# Nanobody design against an Enterobacteriaceae oxidoreductase

The target, an oxidoreductase from Enterobacteriaceae: MSQVLLTGATGLVGGHLLRLLQNEPRISTIAAPTRRPLAPAEGVFNPHDPQLTDALAQVVDPVDIVFCCLGTTRREAGSKEAFVHADYTLVVDTALTGKRLGAQHMLVVSAMGANAHSPFFYNRVKGEMEAALIEQDWPRLTIARPSMLSGEREKKAGQ

The starting nanobody, numbered sequentially along the chain: QVQLVESGGGSVQAGGSLRLSCAASGQISPNAEVGWFRQAPGKEREGVAALSVGDGDTYYADSVKGRFTVSLDNAKNTVYLQMNSLKPEDTALYYCAALDPDIPIGGGPLSITYWGQGTQVTVSA

The two are predicted to dock like this:
């Protein structure tokens, strides 16, 4: 039986993943720290704080797997600084929390176009986030990059 | 939808200068980024320079800092790359690109990169 740390549960991808994890018999508990409270659910520990880092600090039990579905768009973030906080800083904080609690596997939702050498700020931030996680030397790191079809209006990656 | 058309490529001797232009058709978001990539034969495409439309912030690859300048003429809806002190290593196919981080498709965080056709720059020793 596995214990999960999930961040980004209030987002589209994270919310779908939470529902899937709740129905997975091999998962015993889900720690889902958020900025705002989730609806109560069996098997879900939901510490919440306007500062996600403080909610993360309330997760103290061992963790086997980390799922990080944090991220936003420039429009939703409202500024470049808010984008960096959501898409880089809190992702690294999630990773560090999971490592401290013993997790061996991390899955992070990134984006197509992520590239630390990109001239484009948004793609560069995502690439730098991926590089930061790679440098943490996880026994297993899975980077999921949702993609868009060429020449079409874009769709979010599925769960 | 945005279309990008590059011009200004050509051949020049080392130490020379060229100015690339990228005319954009359609509406460019204030949150968009526009910029230049290049690809030399047998190498991966790399970013060269970019500019944030709304705030004017710029980015340059280390290999071109101090030699290349990216700029935007809002009246002409055109992005420029001024390339000075050119080296044979700058020989590549140069692409204009635009990232629109605000495309409202499908109800989620989306971004689209639009690409031009490319213009050749050749720098002889």
């Amino acid at each position: 039986m596995s214990q999960v740390l999930l961040t980004g549960a209030t987002g589209l991808v994270g919310g779908h993943l939470l529902r899937l994890l709740q129905n997975e018999p091999r998962i015993s508990t889900i720690a889902a720290p958020t900025r705002r409270p989730l609806a109560p659910a069996e098997g879900v520990f939901n510490p919440h704080d306007p500062q996600l880092t403080d909610a993360l600090a309330q997760v103290v039990d061992p963790v086997d797997i980390v799922f990080c579905c944090l991220g936003t768009t420039r429009r939703e973030a409202g500024s470049k600084e808010a984008f960096v906080h959501a898409d880089y800083t809190l992702v690294v904080d999630t990773a560090l929390t999971g490592k401290r609690l013993g997790a061996q596997h991390m899955l992070v939702v990134s984006a197509m176009g992520a590239n630390a050498h990109s001239p484009f700020f948004y793609n560069r931030v995502k690439g730098e986030m991926e590089a930061a996680l790679i440098e943490q030397d996880w026994p297993r790191l899975t980077i999921a990059r949702p993609s868009m079809l060429s020449g079409e209006r874009e769709k979010k990656a599925g769960q | 939808q945005v279309q990008l058309v590059e011009s200004g490529g050509g051949s020049v001797q080392a130490g020379g200068s060229l100015r690339l232009s990228c005319a954009a058709s359609g509406q460019i978001s204030p949150n968009a980024e526009v910029g230049w990539f290049r690809q030399a034969p047998g190498k991966e495409r790399e970013g060269v320079a970019a500019l944030s439309v709304g705030d004017g912030d710029t980015y340059y690859a280390d290999s071109v800092k101090g030699r290349f300048t990216v700029s935007l003429d809002n009246a002409k809806n055109t992005v420029y790359l001024q390339m000075n002190s050119l080296k044979p290593e700058d020989t590549a196919l140069y692409y204009c690109a635009a990232l629109d981080p605000d495309i409202p498709i499908g109800g989620g965080p989306l971004s689209i990169t639009y690409w031009g056709q490319g213009t050749q720059v050749t720098v002889s020793a």

All structures and outcomes here come from computational prediction, and none has been measured.

## Step 1: V34L/L99Q

V34L/L99Q leaves predicted affinity about level, so the starting design stays. Position 34 in CDR1 only grazes the target's F120 with either side chain. In CDR3, L99 lies against the target's F120 and Y122, whereas the more polar glutamine keeps only F120. The binder also shifts, bringing its L110 against the target's S147, which may offset the loss.

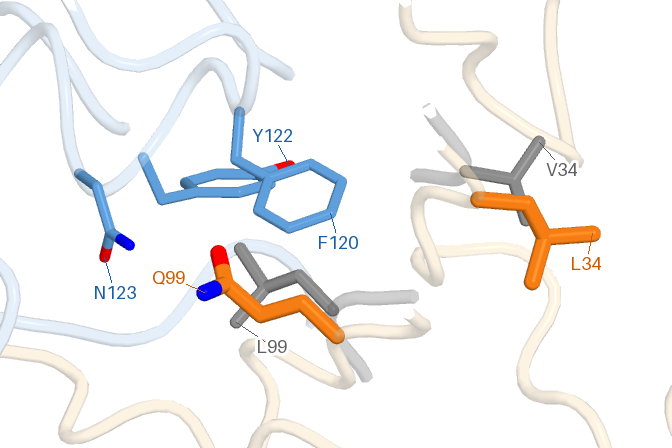
V34L/L99Q beside the target's F120, Y122 and N123, with old side chains gray, new ones orange and target residues blue. These views use one predicted model apiece and draw its polar contacts as dashes; the description keeps to bonds found in a majority of the models.

## Step 2: N31E/G35Y

With N31E/G35Y, predicted affinity falls sharply. The model no longer places the binder reliably, so there are no new contacts to read. Both changes are in CDR1, where N31 rested against the target's R74 and G35 sat at the edge of its F120. A tyrosine may not fit where there was only glycine, but this pair cannot separate the two effects.

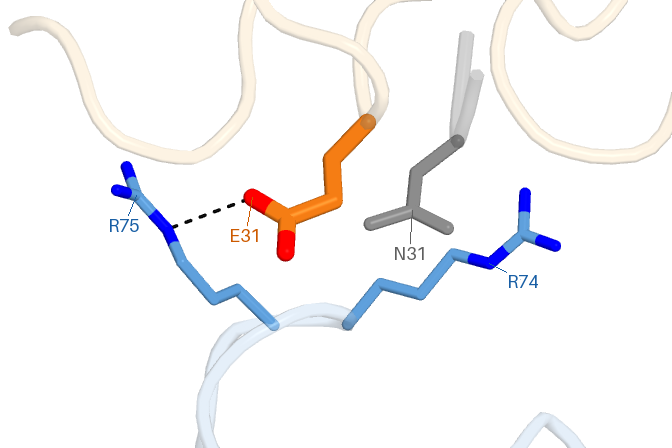
N31E with the target's R74 and R75.

## Step 3: P104R/I105V

P104R/I105V is predicted to strengthen binding, and it becomes the best design so far. Neither of these CDR3 positions had a consistent contact with the target. Now R104 forms a salt bridge with the target's E76, its long, positively charged side chain reaching an acid that proline could not engage. V105 shows no persistent contact here, so the arginine is the likelier source of the gain, though it is not tested alone.

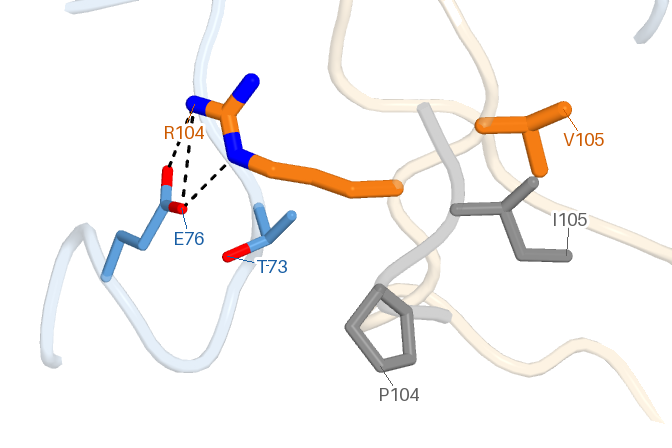
P104R/I105V near the target's T73 and E76, with the old binder laid onto the new pose.

## Step 4: N31E/I103F

Predicted affinity hardly moves with N31E/I103F, and the pair is dropped. The binder's E31 leans on the target's R74 as asparagine did, without forming a salt bridge. In CDR3, I103 only brushed the target's T73, while F103 finds a hydrophobic partner in its M148. The binder resettles, with its S111 gaining contact with the target's Y122 and its E33 losing it. Since N31E is tolerated here, G35Y becomes the main suspect in step 2.

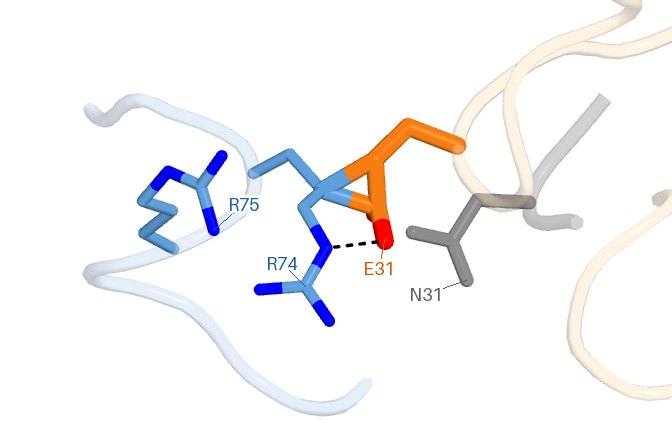
N31E beside the target's R74 and R75.

## Step 5: P30S/N31D

P30S/N31D makes no real difference to predicted binding and is not kept. Position 30 in CDR1 has no lasting target contact either way. D31 stays against the target's R74 and adds a salt bridge to its R75. The charges are well matched, but an exposed ion pair competes with water, which could be why nothing is gained overall.

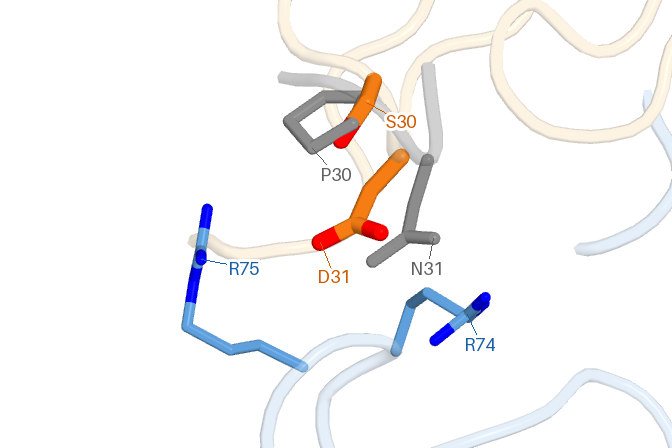
P30S/N31D with the target's R74 and R75.

## Step 6: L99F/P101I

L99F/P101I is predicted to weaken binding, so the step 3 design stands. F99 touches the same target residues as leucine: F120, Y122 and N123. The binder's P101, also in CDR3, lay against the target's R74 and Y122 and shared a main-chain hydrogen bond with R74. Isoleucine keeps Y122 but gives up R74 for T73.

As the binder moves, its S52 and D55 in CDR2 lose their hold on the target's K80, and its E33 comes away from the Y122 ring. Either the bulkier ring at 99 or the loss of proline's rigidity could be responsible.

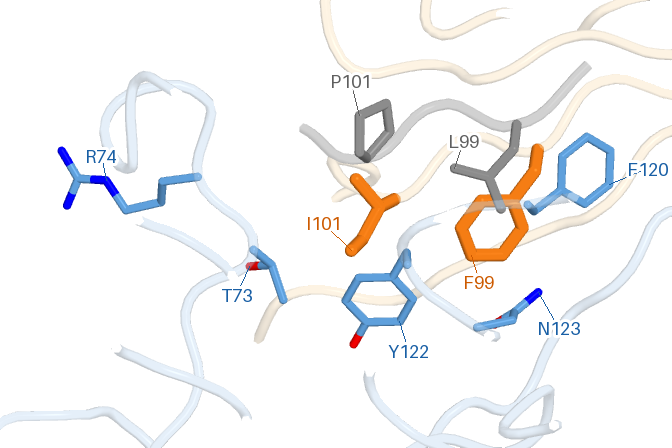
L99F/P101I among the target's T73, R74, F120, Y122 and N123.

## Step 7: P101Y/S111M

After P101Y/S111M, predicted affinity is essentially unchanged, and neither change is carried forward. Y101 leaves the target's R74 and Y122 to lie along its T73 and R75, hydrogen bonding to T73. Further along CDR3, S111 only skimmed the target's N123, whereas the longer methionine reaches Y122. The binder shifts, costing its D102 the packing and salt bridge with the target's R75, and its E33 the packing with Y122. Gains and losses appear to cancel.

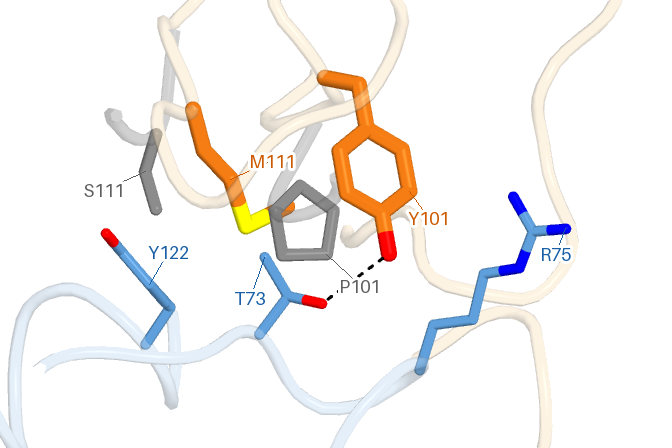
P101Y/S111M near the target's T73, R75 and Y122, with the old binder laid onto the new pose.

## Step 8: P101V/P109Y

P101V/P109Y is also neutral for predicted binding and is set aside. V101 trades the target's R74 for T73 while keeping Y122. In CDR3, P109 lay along the target's G71, T72 and T73; tyrosine gives up G71 but reaches E76 and hydrogen bonds to it.

The binder repositions much as in step 6, with S52 and D55 releasing the target's K80 and E33 leaving the Y122 ring. This time there is possible compensation: the binder's D55 pairs with the target's R74, N31 meets R75, and L110 meets P146.

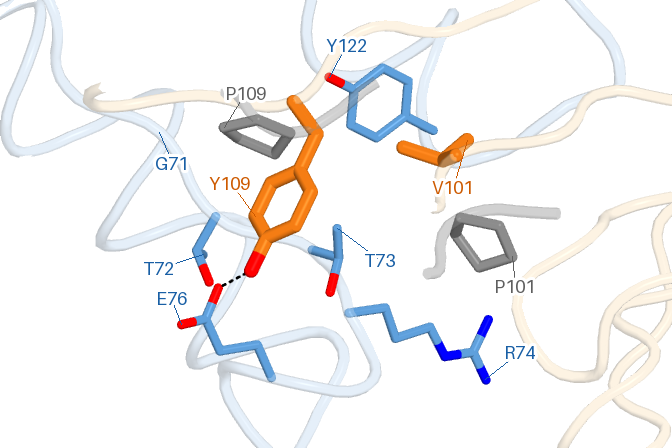
P101V/P109Y with the target's G71, T72, T73, R74, E76 and Y122.

## Step 9: G35L/D102W

G35L/D102W is predicted to weaken binding severely, and it is discarded. No dependable binding geometry emerges. In CDR3, D102 had hydrogen bonded to the backbone of the target's R74 and R75 and formed a salt bridge with R75, a role that a large, neutral indole is poorly suited to fill. Leucine also adds bulk at the binder's position 35, beside the target's F120. Either change could be enough.

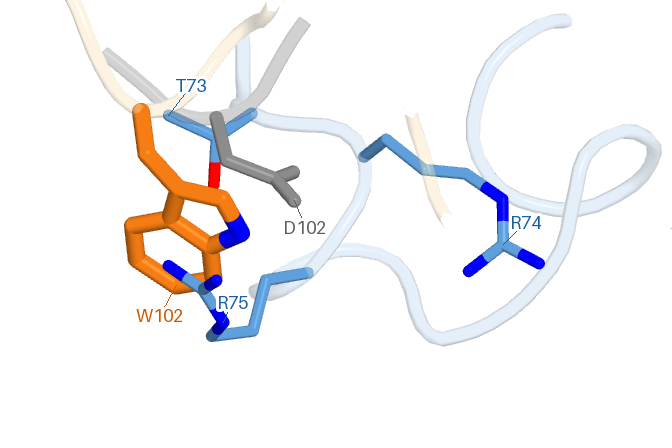
D102W near the target's T73, R74 and R75, with the variant laid onto the earlier design's pose.

## Step 10: P101Y/T113N

Predicted affinity falls with P101Y/T113N, leaving the step 3 design in place. The binder shifts, and this time Y101 stays against the target's R74 and Y122, but without proline's main-chain hydrogen bond to R74. At the end of CDR3, T113 lightly touched the target's F120 and N123, and asparagine retains only the latter. Because P101Y was neutral alongside S111M, its companion seems to matter: M111 may have compensated, or N113 may carry its own cost.

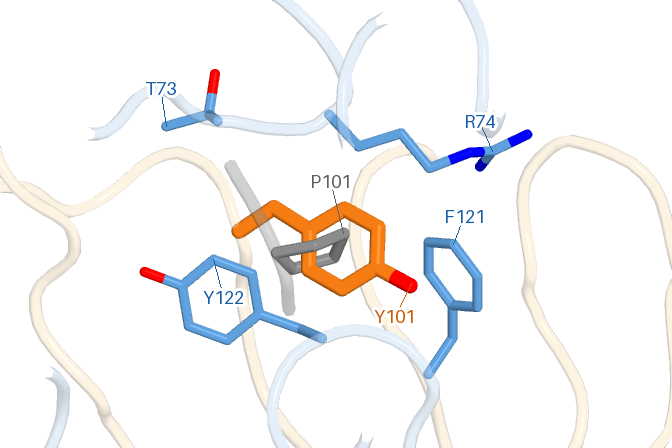
P101Y with the target's T73, R74, F121 and Y122.

## Step 11: N31Q/G35Q

N31Q/G35Q brings a steep fall in predicted affinity and is rejected. Again the model cannot settle on a placement. The binder's position 31, next to the target's R74, has accepted both glutamate and aspartate, so glutamine there is an unlikely culprit. At position 35, aromatic, aliphatic and polar replacements have now all accompanied the same collapse. I infer that there is little room for a side chain beside the target's F120, although position 35 is never changed alone.

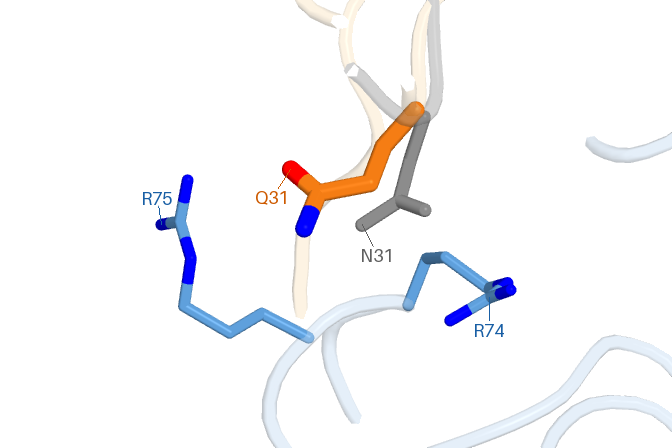
N31Q beside the target's R74 and R75, with the variant laid onto the earlier design's pose.

## Step 12: S52D/L110V

Predicted affinity rises with S52D/L110V, making this the best design so far. In CDR2, the hydrogen bond from S52 to the target's K80 becomes a salt bridge, adding to the acidic cluster that the binder's D55 and D57 present to that lysine. In CDR3, the shorter V110 moves from the target's S147 to P146, a good nonpolar match. The binder's S111 gains packing with the target's Y122 as E33 loses it. Both changes make chemical sense, and the credit cannot be divided.

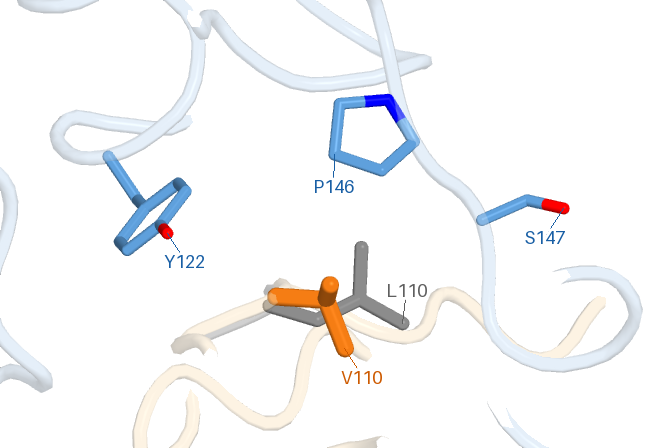
L110V with the target's Y122, P146 and S147.

## Step 13: V34I/S111G

V34I/S111G is predicted to strengthen binding further and replaces the step 12 design as the best so far. The binder's I34 remains marginal to the target's F120, as valine was. S111 rested against the target's Y122, whereas G111 hydrogen bonds to it through its own backbone. Glycine plausibly lets the main chain approach or turn more easily, though isoleucine could also help through packing within the nanobody.

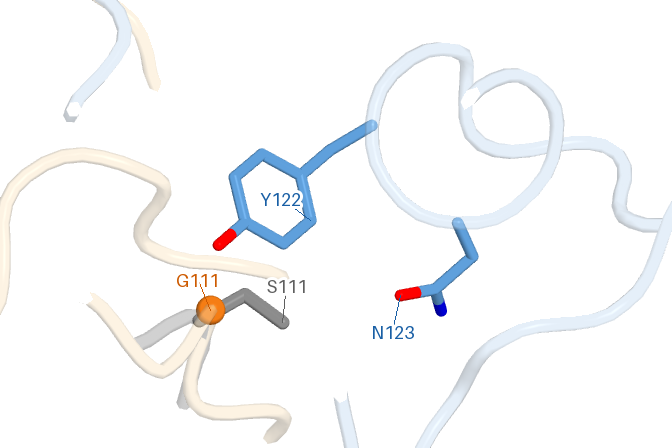
S111G beside the target's Y122 and N123.

## Step 14: D102Y/G107F

With D102Y/G107F, predicted affinity falls a long way, and the step 13 design is retained. Y102 lies against the target's T73 and R75 but loses aspartate's hydrogen bonds to the R74 and R75 backbone. In CDR3, G107 was just within reach of the target's L12 and V13, and phenylalanine makes fuller contact with V13.

The binder is displaced: its P101 loses both hydrogen bond and packing with the target's R74, and V110 meets the target's M148 while V105 gives up the contact it had by now acquired there. The new hydrophobic contacts seem a poor exchange for the polar ones, though either ring could cause the displacement.

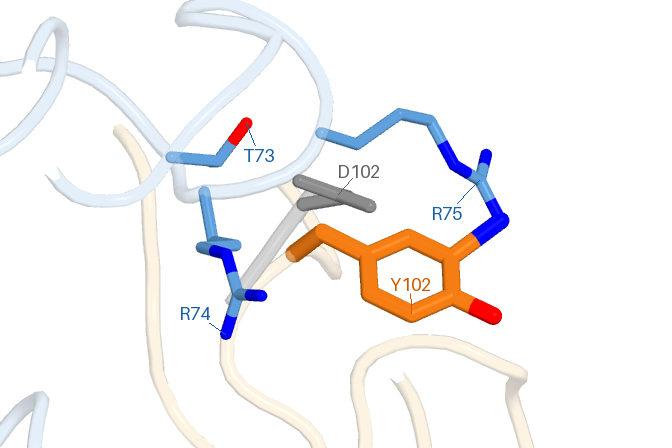
D102Y with the target's T73, R74 and R75.

## Step 15: N31M/G111E

N31M/G111E is predicted to weaken binding and is not adopted. The binder's M31 keeps the target's R74 and extends to R75. Its E111 lies against the target's Y122 and hydrogen bonds to the backbone of the target's M112 and G113, but glycine's backbone bond to Y122 is gone. That loss, or the cost of partly burying a charge, may outweigh the added contacts; methionine's share is unknown.

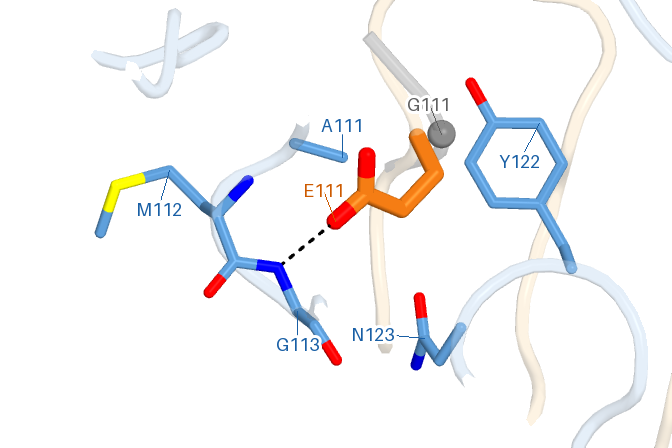
G111E among the target's A111, M112, G113, Y122 and N123.

## The resulting design

The best design overall comes from step 13 and carries V34I/S52D/P104R/I105V/L110V/S111G. Its predicted affinity is far above that of the start, and its interface is modelled with confidence.

Final sequence: QVQLVESGGGSVQAGGSLRLSCAASGQISPNAEIGWFRQAPGKEREGVAALDVGDGDTYYADSVKGRFTVSLDNAKNTVYLQMNSLKPEDTALYYCAALDPDIRVGGGPVGITYWGQGTQVTVSA

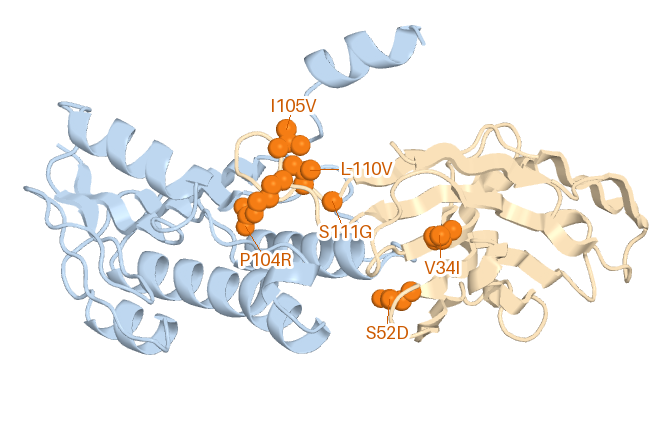
The whole final complex, with the target pale blue, the binder pale orange and side chains that differ from the start as orange spheres.

## What this target wants from a binder

The predictions favor a close, largely nonpolar fit around the target's P119, F120, F121 and Y122. The binder supplies it with framework F37, small alanines at 50 and 97, Y59 and L99, while its E33 hydrogen bonds to the F121 and Y122 backbone. Glycine is favored at binder position 35, apparently for space, and at 111, where the backbone bonds to Y122.

Around that core, the predictions favor complementary charges. The binder's D52, D55 and D57 gather at the target's K80, with D52 also reaching R74, and its R104 pairs with the target's E76. The binder's P101 and D102 hold the backbone of the target's R74 and R75. Modest nonpolar side chains complete CDR3: P109 along the target's G71 to T73, V110 against P146, and V105 and I112 against M148.

On these predictions, avoid enlarging the binder's G35 or replacing D102 with an aromatic, since every such variant fares much worse, albeit always with a second change. Replacing P101 consistently loses the main-chain bond to the target's R74 and at best breaks even. Binder position 31 is more tolerant, but no variant there improves on the asparagine design. An added contact is not enough by itself: the favored designs add salt bridges and backbone hydrogen bonds while leaving the binder seated as it was.